Side-chain swaps in a minibinder against a DUF4351 protein

The target is a DUF4351 domain-containing protein from Cyanophyceae.

Target sequence: MQESVIYQDILLKGEQRGEKKEAVRFLQRQLNRRFGEIDSSIIERLRVLSTEQLEVLGEEFLDFTNVSDLVAWLEQNIKN

Starting binder sequence: MSLEEAVREVRDEALRRLNRLKRKGLISEKTIEAFMRILRKLVKRQGLKGVKTFREYVETFEEFMLEN

A model of the two together, with the target as the first chain:
């Protein structure tokens, strides 16, 4: 389950503005609050994630301790 | 402040905030339950740091959901 109902509410809010765009916006806000300004190249990598990947990351990042944990997660989860 | 007091305080604060969102029709009770499970997990994994992480998560969620 992870905590996908939280992300479903975020995605529902986003139906009015573009579903995936809202999920990225929420996640970016979370990351900025936790780690400060995030390099734009990293933010662009968030935009290529699927909705499902954004939901997983949205919960897992709560256990990250630094930006390099985010980069490592992205390296493992972005399709090639 | 003890860990138990910190957890109780953040839980009560989060419940007030999340129930307000629920009354506005922005979230369901299932979402509140999901946040409570996240609190338990964060406290178990991170202790007092988990309380801080959770408070920030709820505050950010609340701000996001209330945007025009």
């Amino acid at each position: 389950m992870q905590e996908s109902v939280i992300y479903q509410d975020i995605l529902l809010k986003g139906e009015q503005r573009g579903e995936k765009k809202e999920a990225v916006r929420f996640l970016q806000r979370q990351l900025n609050r936790r780690f400060g300004e995030i390099d734009s190249s990293i933010i662009e990598r968030l935009r290529v994630l699927s909705t499902e990947q954004l939901e997983v990351l949205g919960e897992e990042f709560l256990d990250f301790t630094n930006v390099s944990d985010l980069v490592a997660w992205l390296e493992q989860n972005i399709k090639n | 402040m003890s860990l138990e007091e910190a957890v109780r305080e953040v839980r009560d604060e989060a419940l007030r905030r999340l129930n307000r969102l629920k009354r506005k029709g922005l979230i369901s009770e299932k979402t509140i339950e999901a946040f409570m499970r996240i609190l338990r997990k964060l406290v178990k994994r991170q202790g007092l740091k988990g309380v801080k992480t959770f408070r920030e998560y709820v505050e950010t969620f609340e701000e996001f959901m209330l945007e025009n």

Every structure and effect described here is a computed prediction, and none has been measured in a binding experiment.

The starting binder is the first reference, the design on which a variant is built and against which it is judged. The first swap is Y57D, and its predicted effect is strongly negative. Y57, on the binder's third helix, rests against target F26, Q30 and L62. With aspartate there, the model cannot place the binder reliably. A short, charged side chain probably fails to cover this largely nonpolar patch and is costly to bury. The tyrosine stays.

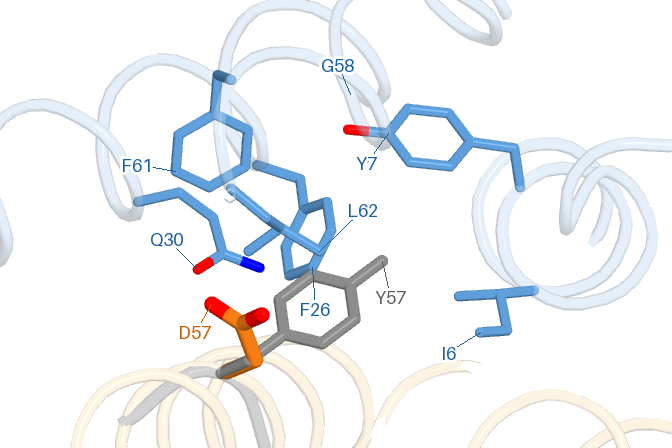
Y57D is laid onto the reference pose near target F26, Q30, F61 and L62, with the old side chain in gray, the new one in orange and target residues in blue. The close-ups each come from a single predicted structure, whose polar contacts are dashed; the text goes by what most predictions agree on, which may be fewer bonds.

A34R, on the binder's second helix, has a positive predicted effect. The alanine touches target I6, whereas the long, positively charged arginine reaches target E59 and forms a salt bridge. Binder K41 gives up its own bridge to that glutamate, and binder I38 comes into contact with it. Position 34 may simply be the better place from which to pair with this charge. The variant becomes the reference.

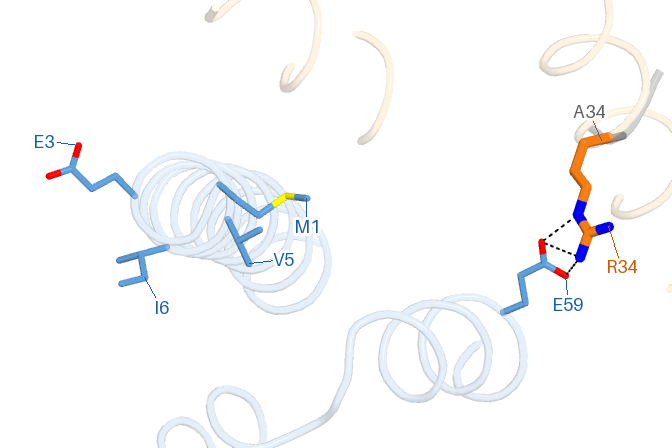
A34R is shown with target V5, I6 and E59.

For T60V, on the third helix, the predicted effect is positive. Threonine lies against target R29 and Q30 and hydrogen-bonds to R33. Valine is about the same size but has a methyl in place of the hydroxyl, so it keeps these neighbors and meets R33 through packing alone. The carbon stems of arginine and glutamine can form a greasy surface, which plausibly suits valine better. V60 is carried forward along with binder R34.

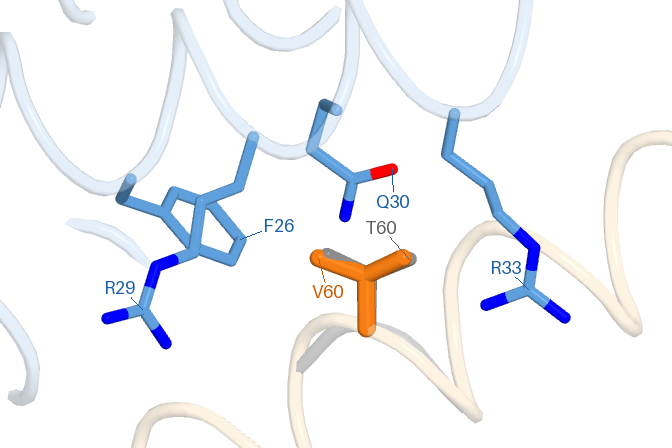
T60V is shown among target F26, R29, Q30 and R33, with the earlier binder laid onto the new pose.

Combining L26R with R34Q gives a negative predicted effect. Binder position 26, in a loop, only grazes target D9 with either side chain. In the reference, binder R34 leans on target V5 and I6 as well as pairing with target E59. Glutamine hydrogen-bonds to target S4 and to the backbone of V5 and I6, but leaves the salt bridge to binder K41. The new bonds seem not to make up for the arginine, although the loop swap could share the blame. Neither swap is kept.

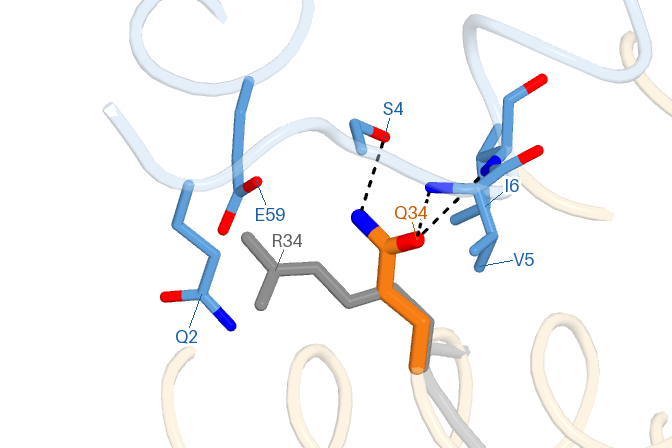
R34Q is shown with target S4, V5, I6 and E59.

The next variant carries E56D and M65K, both on the third helix, and the predicted effect is positive. Binder E56 touches target R33 and R34, while the shorter aspartate reaches only R33. Binder M65 lies along target D9, I10 and K13, and lysine exchanges that packing for a salt bridge to D9. Meanwhile, binder I27 and T31 lose contact with the target. The new charge pair is a plausible source of the gain, but neither swap is tested alone. Both join the reference.

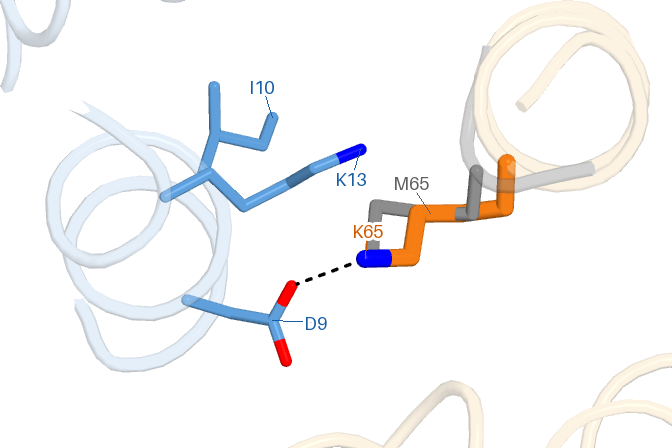
M65K is shown beside target D9, I10 and K13.

L3E together with K30E is neutral in the prediction. Binder position 3, on the first helix, has no lasting contact with the target before or after. Binder K30 merely brushes target V5, and the glutamate makes no stable contact. The salt bridge from binder E63 to target R33 also disappears, at no evident cost. The reference is unchanged.

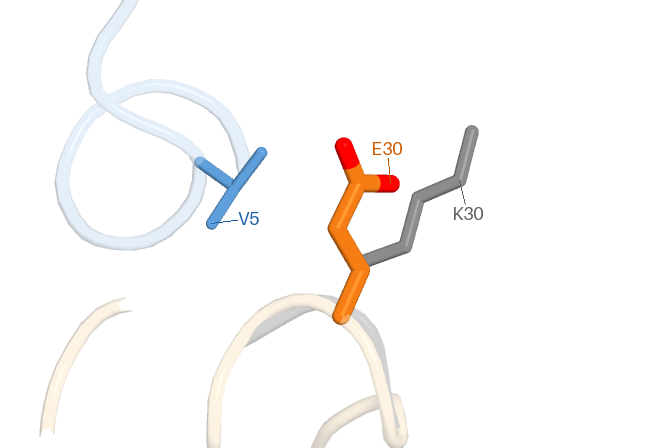
K30E, from the variant that also carries L3E, is shown with target V5.

When K30E is paired with V51I instead, the predicted effect is again neutral. This time the glutamate settles against target V5, while binder position 51 stays out of the interface as either valine or isoleucine. An added contact at the edge of the site need not improve a design, and these swaps are set aside.

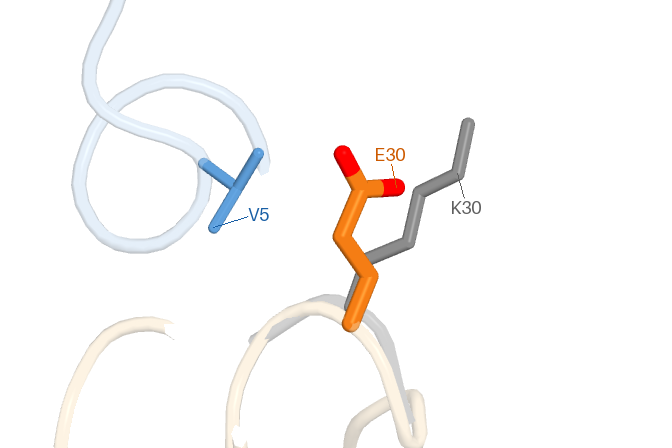
K30E, from the variant that also carries V51I, is shown with target V5.

Swapping L42I and Q46F on the second helix has a strongly negative predicted effect. Isoleucine preserves the leucine's contact with target L62. Binder Q46, however, hydrogen-bonds to target D63 and the backbone of L62, and phenylalanine can only lie against D63. Binder R34 and F35 also lose target I6, and binder T53 moves from target L62 to target R34. Leaving polar groups without their partner is the likelier cause, though the two swaps cannot be separated. Both are dropped.

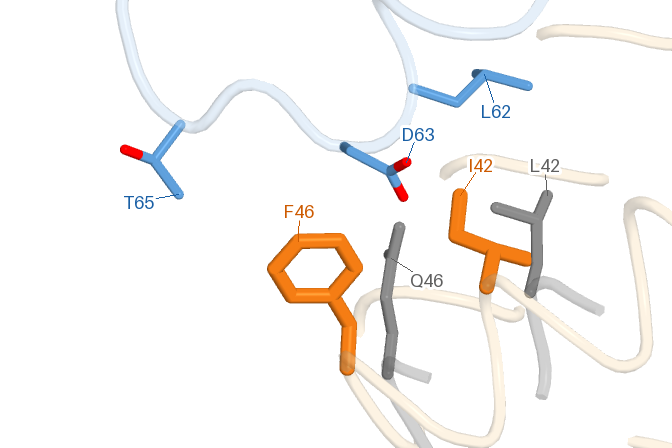
Q46F and L42I are shown with target L62, D63 and T65.

The predicted effect of F61L, on the binder's third helix, is negative. The phenylalanine spans target I6 and F26, while leucine reaches only F26. Other contacts go too: binder R34 with target I6, binder D56 with target R33, and binder F64 with target I10. Leucine is still hydrophobic, so the size and flat shape of the ring appear to matter. The reference keeps its phenylalanine.

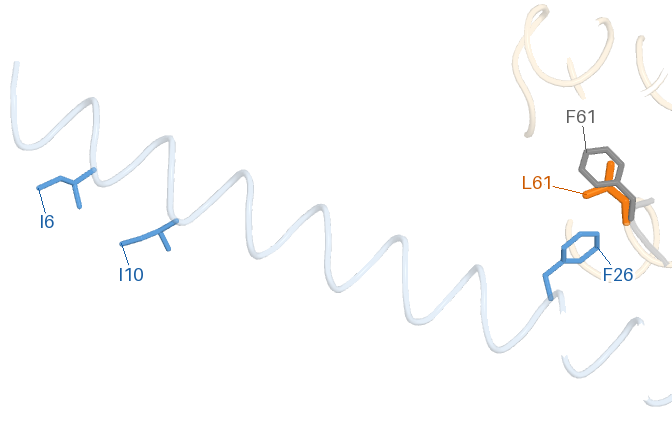
F61L is shown against target I6, I10 and F26.

With R45I and E63Q together, the predicted effect is strongly negative. In the reference, binder R45 forms a salt bridge with target D63, and binder E63 forms one with target R33. Both swaps remove a charge, and the variant has no dependable pose from which to read new contacts. The E63 bridge vanishes harmlessly in the L3E and K30E variant, which casts suspicion on R45I without isolating it. Both charged residues stay.

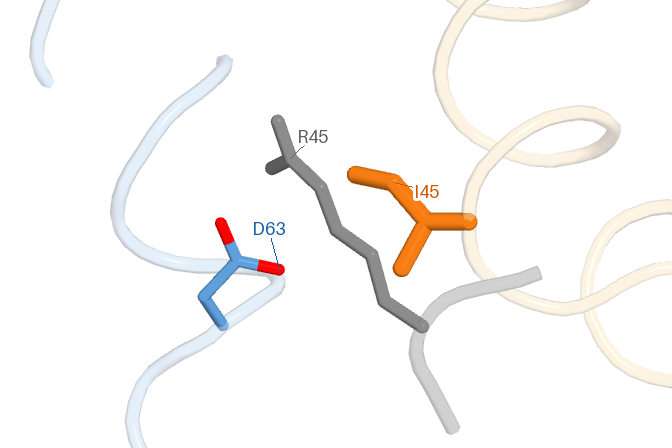
R45I is shown with target D63.

A variant with I38V and F61N comes out strongly negative in the prediction. Binder I38 rests on target E59, and binder F61 on target I6 and F26. After the swaps, the binder's placement is uncertain. Valine trims only one carbon, whereas asparagine puts a small polar group where a ring met nonpolar neighbors. Given the result for F61L, the asparagine is probably the larger problem. The variant is discarded.

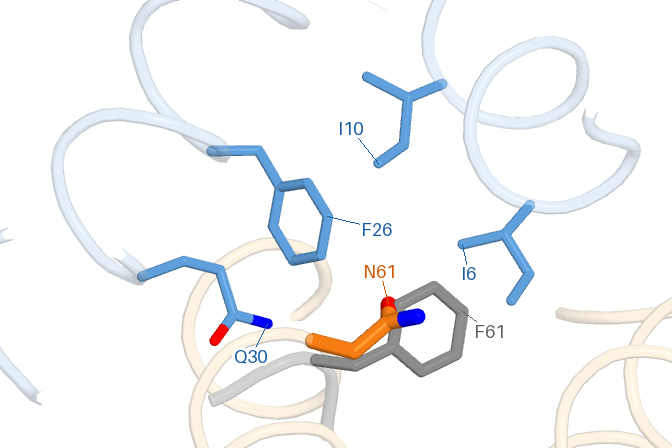
F61N is laid onto the reference pose near target I6, I10, F26 and Q30.

F64V, near the end of the third helix, has a negative predicted effect. The ring reaches target I10, E22, R25, F26 and R29, and the smaller valine loses I10 and R29. The binder also shifts on the target: its R34 lets go of target V5, I6 and E59, its K41 takes over the salt bridge, and its Y57 picks up target F26 and the backbone of G58. The bulk of F64 seems to help seat the whole binder, and it is retained.

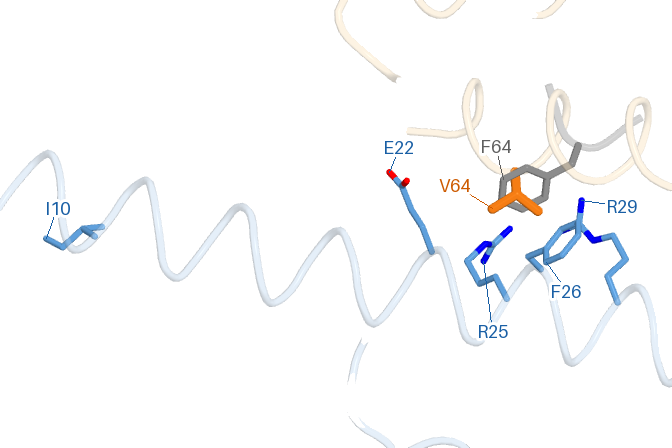
F64V is shown among target I10, E22, R25, F26 and R29.

On the second helix, F35K produces a large negative predicted effect. Phenylalanine presses against target I6, but lysine finds no stable partner on the target. Binder R34 and F61 lose I6 as well, and R34 also loses target V5, while binder Y57 gains target F26. A charge here apparently disrupts the hydrophobic cluster around I6, so a residue with little direct contact can still matter greatly. F35 stays.

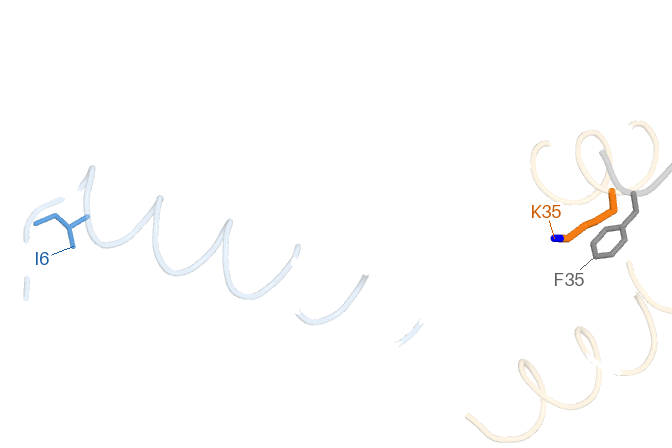
F35K is shown next to target I6.

V60T restores the starting residue at this position, and the predicted effect is strongly negative. Valine now nestles among target F26, R29, Q30 and R33. Threonine recovers its hydrogen bond to R33 but misses F26. Binder D56 gains a backbone hydrogen bond with target R33, while binder R34 and F35 pull away from target I6. Tested in both directions, this position favors valine, which suggests that nonpolar packing is worth more here than hydrogen bonding. V60 remains.

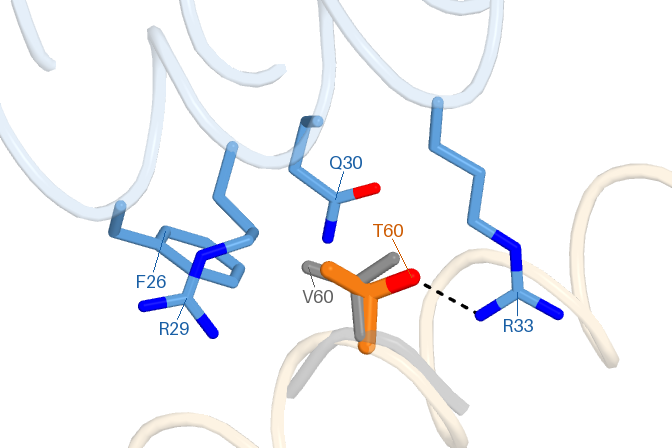
V60T is shown with target F26, R29, Q30 and R33.

For the binder swap F61E, the predicted effect is large and negative. The ring that covers target I6 and F26 gives way to a carboxylate, and no trustworthy pose emerges. Burying a charge against those residues is probably costly. This fits the other variants at the position, where nonpolar leucine does less harm than the pair containing asparagine. The reference stands.

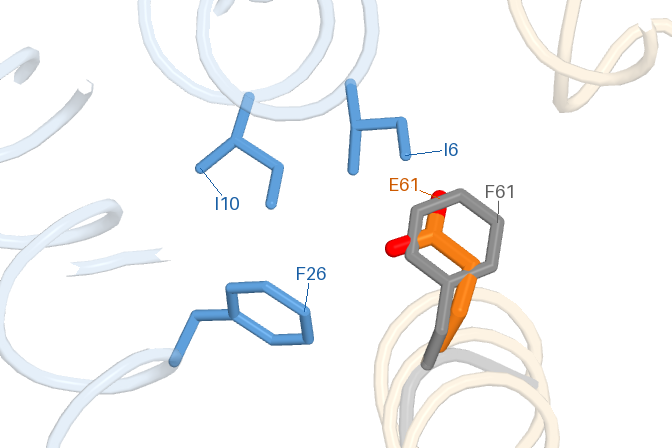
F61E is laid onto the reference pose beside target I6, I10 and F26.

R34V combined with Y57S is strongly negative in the prediction. Valine at binder position 34 holds on to target I6 but loses V5 and the bridge to target E59. Binder Y57 fits against target I6, Q30, F61 and L62 and has a backbone hydrogen bond with Q30, whereas serine offers only a hydrogen bond to Q30. The binder moves, and its I38, E63 and K65 lose their partners. Both swaps remove bulk from the interface, so either could contribute, and neither is adopted.

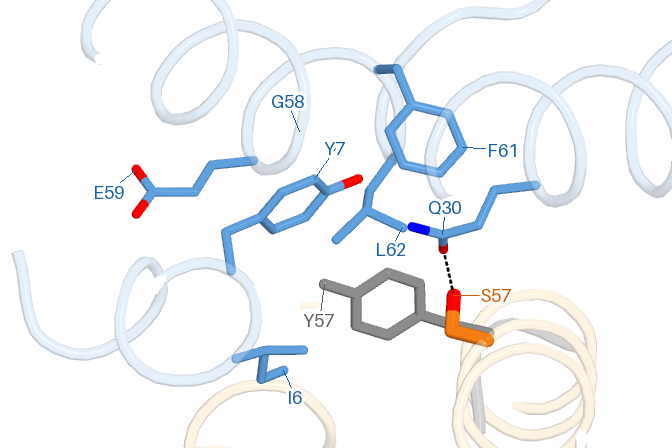
Y57S is shown with target I6, Q30, F61 and L62 among its neighbors.

E59D, on the binder's third helix, has a neutral predicted effect. The shorter aspartate keeps the salt bridge to target R33 and also rests against that side chain, while binder E63 loses its bridge to it. Either acid seems able to serve here, and the reference keeps glutamate.

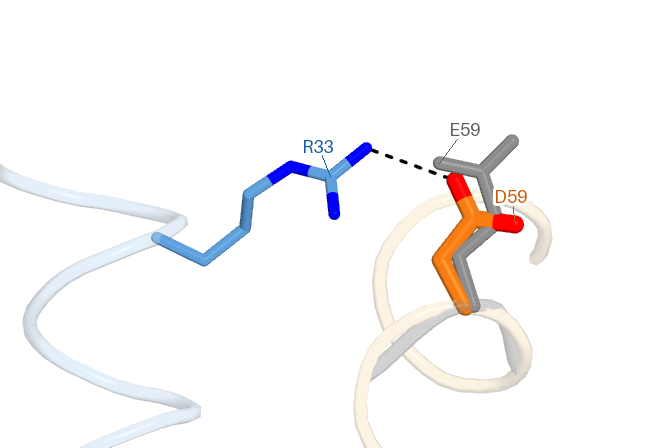
The binder swap E59D is shown with target R33.

The prediction for K44A is neutral. Neither lysine nor alanine at this second-helix position makes lasting contact with the target, which probably explains the tolerance. Binder R34 slips off target V5 and binder E63 loses its bridge to target R33, without noticeable consequence. The swap is not carried forward.

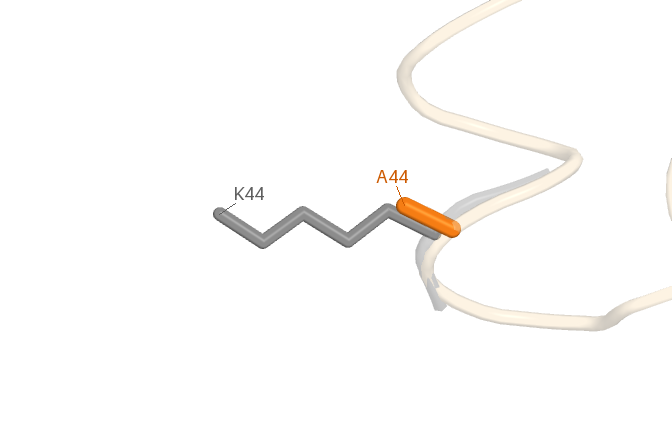
K44A is shown with no target residue near enough to be drawn.

The best design overall carries A34R, E56D, V60 from the T60V swap, and M65K. Their combined predicted effect relative to the starting binder is strongly positive, and the interface is modelled with confidence.

Final binder sequence: MSLEEAVREVRDEALRRLNRLKRKGLISEKTIERFMRILRKLVKRQGLKGVKTFRDYVEVFEEFKLEN

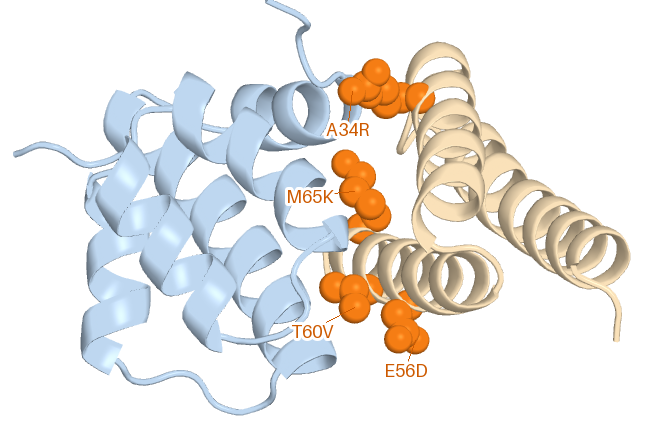
The whole final complex is shown with the target in pale blue, the binder in pale orange and the side chains that differ from the start as orange spheres.

Against this target, the predictions favor a hydrophobic center built from the binder's second and third helices. Binder F35, Y57 and F61 gather around target I6, with Y57 extending to target Q30 and L62, while binder V60, F61 and F64 surround target F26. Aromatic rings fare best among the residues tried at binder positions 35, 57, 61 and 64. Position 60 prefers nonpolar valine to threonine, even though most of its target neighbors have polar tips.

Around that center, the predictions favor complementary charges and hydrogen bonds. The clearest case is arginine at binder position 34, facing target E59. Binder R45 and Q46 opposite target D63, and binder K65 opposite target D9, also look useful, though the evidence comes from paired swaps. Acidic residues on the third helix face target R29 and R33, with some freedom: binder position 59 accepts either acid, and the bridge from binder E63 can lapse without penalty.

The changes to avoid, according to the predictions, are shrinking the aromatic side chains, putting polar or charged groups into the hydrophobic center, and taking away the polar partners of target D63. Swaps at binder positions 3, 30, 44 and 51, which have little or no contact with the target, make essentially no predicted difference.